The starting design was a nanobody that sat against Caenorhabditis elegans profilin-1, using all three CDRs and part of its framework. All structures and outcomes here come from computation, not from measurement.

Target: MSGWNAYIDTMTAAAPSIKRCAIVGAADGSVWARTEADNVFKASEEELKTFVALFNDVTQVPAKGADIEGVHYVVPRTEESLIFGKKENTGFFAVKTKSAVLIAVYEGPNEVAAQVRKAVESMQTYLNNAGY

Starting nanobody: QVQLQESGGGLVQPGGSLRLSCAASGFTFSDYYMYWVRQAPEKGLEWVSTISSSGSTIYYKDSVKGRFTVSRDNAKNTLYLQMNSLKPEDAAQYYCATDAPSGEPDSYWFDYRGQGTQVTVSS

Here is the predicted structure of the unmutated complex.
């Protein structure tokens, strides 16, 4: 397997409710891979830099929420390597690995949220075990 | 069956205080995060506060921090919200909520909430 795009394909196949997703560098938010074509993940470089910095102290996130693709999400709680947020019928899950942040944006009822979380956490475990 | 029942709402003047309670049953209360959310007329649900299962981790919306205090008594299966220095913008129907309790599909939002209790703030 080569390129980071294969990991994007793996996550979207595992949870079809994912509308857009990306793998970005944990240090600077640089895009390593993202969904393209009809479902382009459209977050600015500045927004991604701000977003990945939230993982420096996840306990500060719920007070103000988080922004992705220009959309503001409520973040009711966090876990050490997990930030998730909700706005109306849409949401996101983001997990941090040693080197990257995996971001998945989805639409649907709460049962699909569990599928999305499982997909991104499975990839988080895989990348961590591979040294990323 | 999960059941949540809020109480303690009422009419207060600006600057006043109220203490809300939420009685929980039908699930192992001490295993779950609890939330306070509110809804003003013709507005969506607004998150107010989060408390972890043990009570050791607490989050507040910025606009209520320093004025509201969430707490829980796991022996009594009860969640509380002490609201001080109330403002007109705090007027809303207040709900306690939880994630997907045991035996239900996973939920990370406020799908499991009670009927709510009304807080009205007027001069």

Numbering is sequential along each chain, and residues are the binder's unless marked as the target's. The interface centred on a target loop bearing Pro76 and Arg77. Tyr35, Trp47, Thr50 and Trp109 surrounded the proline. The arginine lay against Tyr33 and Tyr59, hydrogen-bonded to Tyr35 and formed a salt bridge with Asp99. Each mutant was made from the best design so far, called the parent.

## Mutant 1

Trp109→Tyr/Phe110→Trp altered CDR3, where Trp109 lay against target Val74, Pro76 and Lys86, and Phe110 grazed that proline. Predicted affinity decreased slightly relative to the parent. The pose shifted, Trp110 took over the three contacts, and Tyr109 met target Asn110. The relocated tryptophan was perhaps an imperfect substitute.

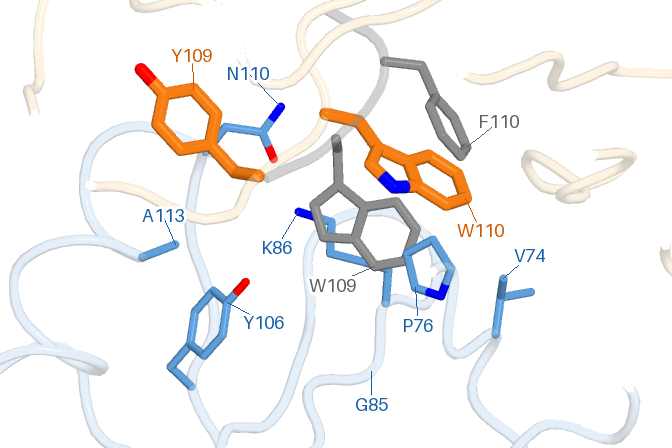
Trp109→Tyr/Phe110→Trp near target Val74, Pro76, Lys86 and Asn110, with old side chains gray, new ones orange and target residues blue. Only one of the repeated predictions is pictured each time, with dashes for its possible hydrogen bonds; a bond that most other predictions lack is treated as absent in the text.

## Mutant 2

Tyr33→Trp/Ser107→Tyr/Phe110→Tyr replaced a contact with target Arg77 and marginal ones with target Asn110 and Pro76, respectively. The mutant showed essentially unchanged predicted binding. Tyr107 reached target Phe93, Ala113, Ala114 and Arg117, but Tyr35 lost its hold on the central loop, possibly cancelling the gain.

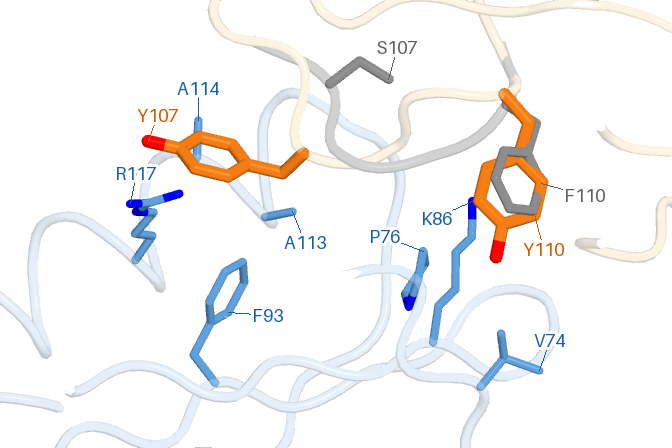
Ser107→Tyr/Phe110→Tyr with target Pro76, Phe93, Ala114 and Arg117.

## Mutant 3

Before Glu104→Lys/Ser107→Phe, the glutamate had no stable partner and the serine only brushed target Asn110. Modelled binding held steady. Lys104 remained free and Phe107 scarcely reached target Phe84, suggesting that little new surface was buried.

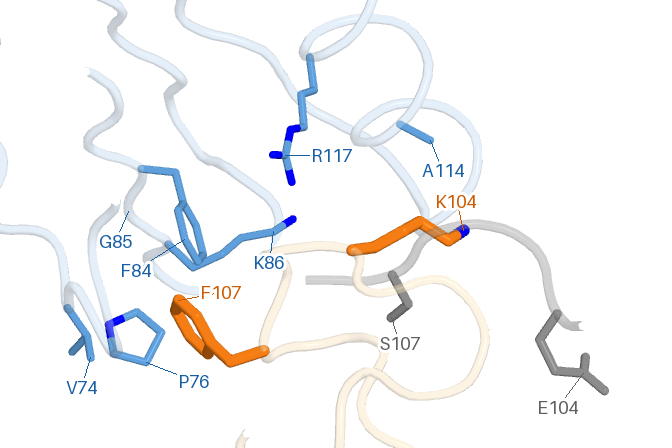
Glu104→Lys/Ser107→Phe with target Pro76, Phe84 and Arg117, the parent overlaid on the new pose.

## Mutant 4

Ser107→Trp/Trp109→Tyr enlarged that serine and replaced the tryptophan covering target Val74, Pro76 and Lys86. Computed affinity was roughly maintained. In a shifted pose, Trp107 grazed target Arg117, and Tyr109 skimmed target Phe84 and Phe93. These sparse contacts did not explain the tolerance.

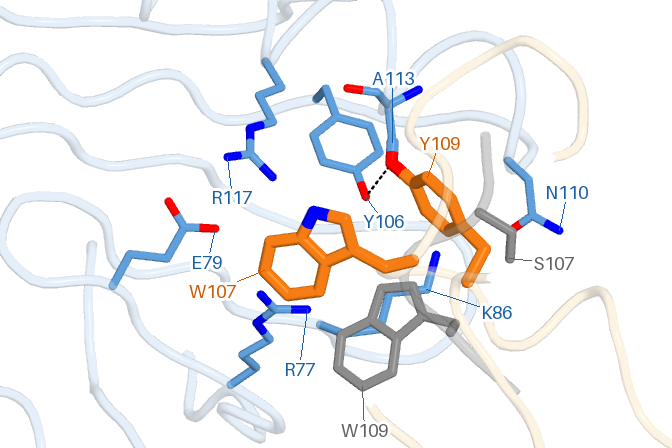
Ser107→Trp/Trp109→Tyr with target Lys86, Asn110 and Arg117.

## Mutant 5

Ser107→Leu/Phe110→Tyr changed the residues lightly touching target Asn110 and Pro76. This mutant showed about the same predicted binding, so the starting design remained the parent. Leu107 settled against target Asn110, Ala113 and Ala114, but Glu104 approached target Glu111, and repulsion may have offset the packing.

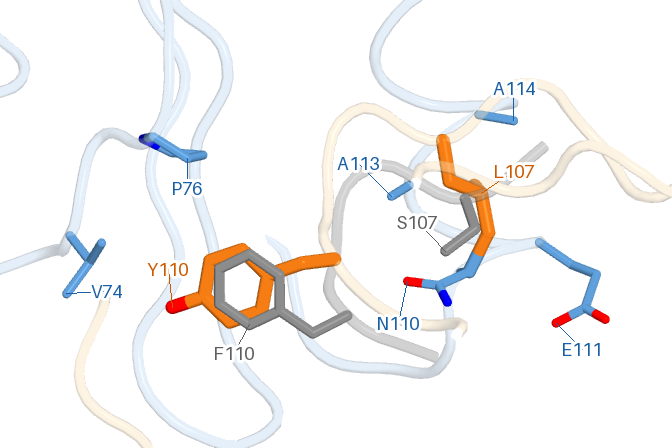
Ser107→Leu/Phe110→Tyr with target Pro76, Asn110, Glu111 and Ala114.

## Mutant 6

In Thr98→Arg/Ser102→Glu/Phe110→Tyr, only the old phenylalanine had even a light contact, with target Pro76. Predicted binding was higher, and the mutant became the parent. Arg98 and Glu102 found no partners, Tyr110 brushed target Lys86, Glu88 and Asn110, and Asp62 gained a salt bridge to target Lys64. That pairing may have helped: mutant 2 also had it, without improving, but had lost the Tyr35 contacts. No single edit could be credited.

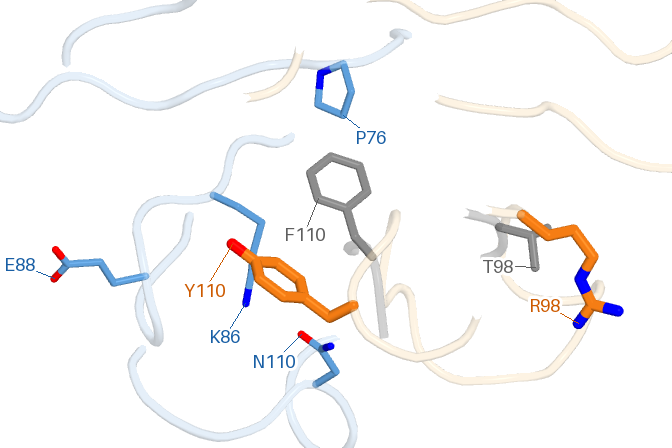
Thr98→Arg/Phe110→Tyr with target Pro76, Lys86, Glu88 and Asn110.

## Mutant 7

Glu102→Ser/Tyr108→Trp/Tyr110→Ala changed the free glutamate, the lightly engaged Tyr110, and Tyr108, which rested on target Pro76 and Phe84. Expected affinity decreased against the new parent. Trp108 lay on target Asn110 instead, and the Asp62 salt bridge disappeared. These losses probably outweighed a new bridge from Asp106 to target Arg77.

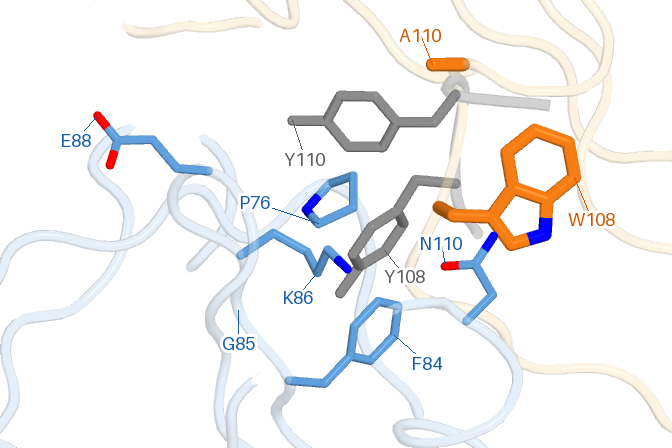
Tyr108→Trp/Tyr110→Ala with target Pro76, Phe84 and Asn110.

## Mutant 8

Glu102→Ser/Trp109→Arg/Tyr110→Val again changed Glu102 and Tyr110, along with the tryptophan on target Pro76. The mutant showed poorer modelled binding. The pose shifted, Arg109 barely reached target Asn110, and Val110 made no lasting contact. Tyr35 lost its hydrogen bond to target Arg77. Removing aromatic packing may have loosened the grip on this loop.

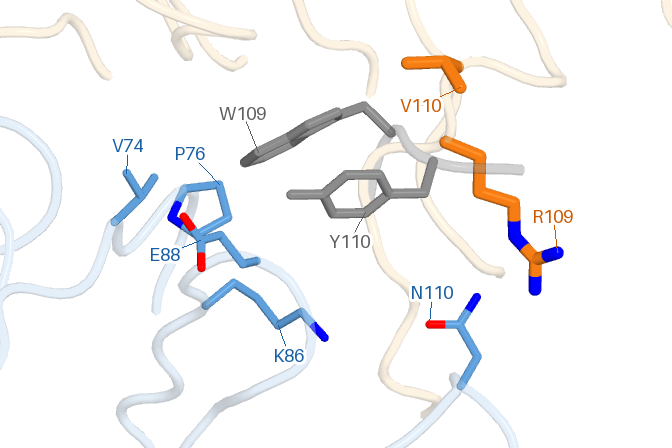
Trp109→Arg/Tyr110→Val with target Pro76, Lys86 and Asn110.

## Mutant 9

Ala100→Thr/Glu102→Ser/Ser107→Leu replaced two unengaged residues and a serine now resting on target Asn110. Computed binding was higher, and all three edits were carried forward. In a shifted pose, Thr100 met target Asn110, Leu107 covered target Pro76, and the Gly103 backbone hydrogen-bonded to target Arg77 and Arg117. Leucine suits proline's nonpolar ring, but it lay elsewhere in mutant 5, so the benefit probably depended on the combined reseating of CDR3.

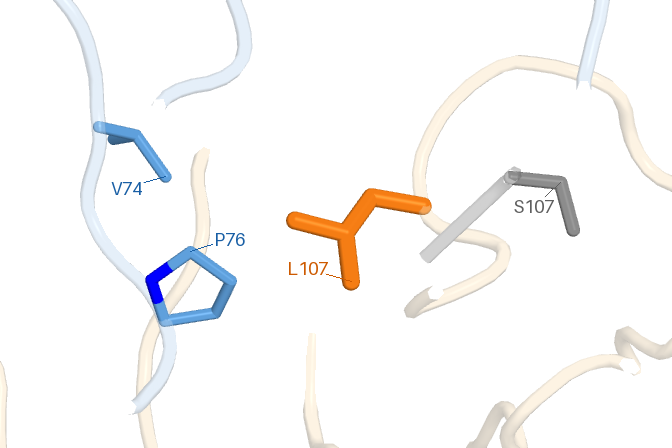
Ser107→Leu with target Val74 and Pro76, the parent overlaid on the new pose.

## Mutant 10

Tyr35→Asp/Asp99→Tyr/Thr100→His replaced the hydrogen-bonding and salt-bridging side chains at target Arg77, and the threonine on target Asn110. Predicted affinity decreased sharply. No reliable pose emerged, so new contacts could not be assigned. Losing the arginine's partners was a plausible cause, although the edits were not separated.

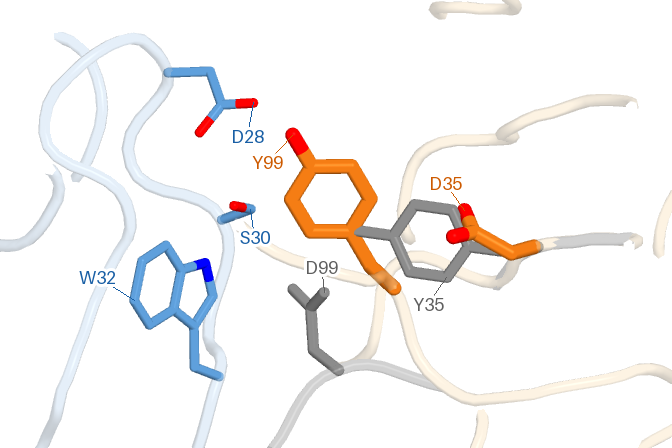
Tyr35→Asp/Asp99→Tyr with target Asp28, Ser30 and Trp32, the parent overlaid on the new pose.

## Mutant 11

Before Arg98→Thr/Trp109→Arg/Tyr110→Val, only the tryptophan was engaged, now with target Asn89, Gly108, Pro109 and Asn110. The mutant showed slightly better predicted binding and became the parent. None of the new residues made a stable contact, and Gly103 lost its bond to target Arg117, leaving the gain unexplained. Trp109 was perhaps more dispensable than in mutant 8 because Leu107 now covered target Pro76.

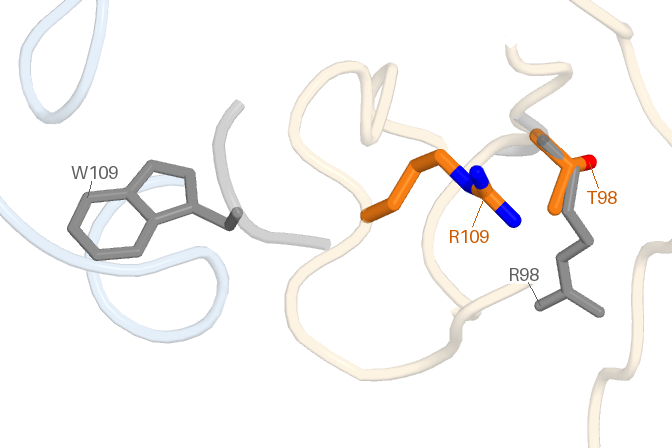
Arg98→Thr/Trp109→Arg, the parent overlaid on the new pose, with no target residue near enough to draw.

## Mutant 12

Glu104→Tyr replaced a residue that now lay on target Phe93 and formed a salt bridge with target Arg117. Modelled binding was lower. Tyr104 kept the phenylalanine contact and hydrogen-bonded to target Asn110 and Arg117, while Tyr35 lost its bond to target Arg77. Broader contact by a neutral ring apparently could not make up for that bond and the charge pair.

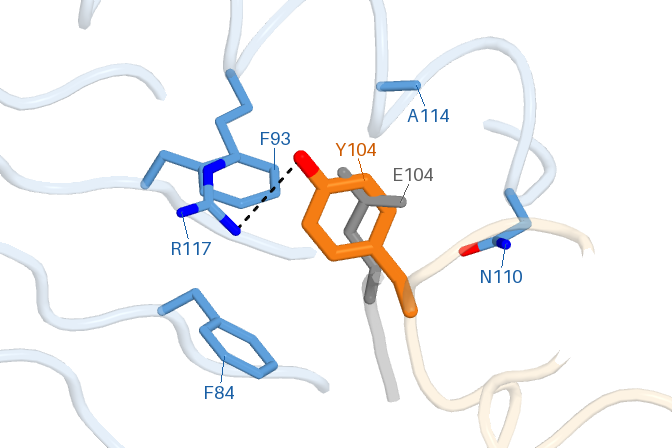
Glu104→Tyr with target Phe93, Asn110, Ala114 and Arg117.

## Mutant 13

Pro105→Asp changed a proline nestled against target Pro76 and Phe84. Expected affinity decreased greatly. The binder adopted a different pose, with Asp105 unengaged. A carboxylate probably suited this nonpolar patch poorly, and proline's rigidity may also have shaped CDR3.

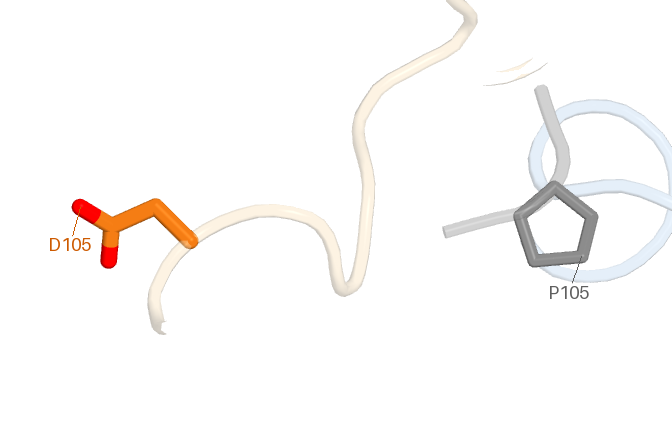
Pro105→Asp, the parent overlaid on the new pose, with no target residue near enough to draw.

## Mutant 14

Ala97→Val/Thr100→Ala enlarged a residue without stable target contacts and trimmed the one on target Asn110. The mutant showed much poorer predicted binding. In a different pose, Val97 met target Pro109, and Ala100 still touched target Asn110. Either edit might have disturbed the base of CDR3.

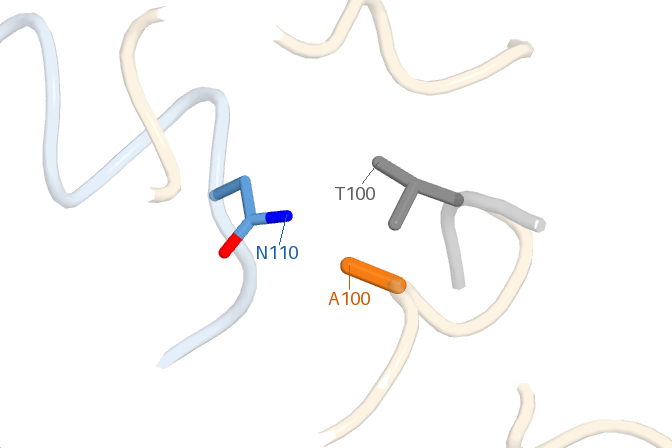
Thr100→Ala with target Asn110, the parent overlaid on the new pose.

## Final design

Mutant 11 was best overall, differing from the start by Ala100→Thr/Ser107→Leu/Trp109→Arg/Phe110→Val. Its predicted binding was far better than the starting design's, with moderate confidence in the modelled interface.

Final nanobody: QVQLQESGGGLVQPGGSLRLSCAASGFTFSDYYMYWVRQAPEKGLEWVSTISSSGSTIYYKDSVKGRFTVSRDNAKNTLYLQMNSLKPEDAAQYYCATDTPSGEPDLYRVDYRGQGTQVTVSS

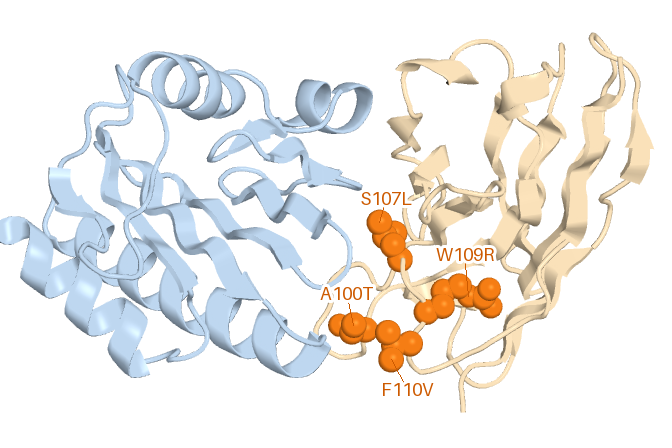
The final complex, with the target pale blue, the binder pale orange and side chains differing from the start as orange spheres.

The predictions favored enclosing target Pro76 with aromatic or nonpolar side chains (Tyr35, Trp47, Pro105 and Leu107), with Thr50 bonding to its backbone. For target Arg77, they favored aromatics at binder positions 33 and 59, a hydrogen bond from Tyr35 and an acid at 99. Around this core, acidic Asp62 and Glu104 paired with target Lys64 and Arg117, and the small, polar Thr100 met target Asn110. Aromatics at binder positions 109 and 110 were unnecessary once CDR3 had reseated. The predictions disfavored trading the charge at 104 for bulk, putting aspartate at 105, replacing Tyr35, Asp99 and Thr100 together, or combining valine at 97 with alanine at 100.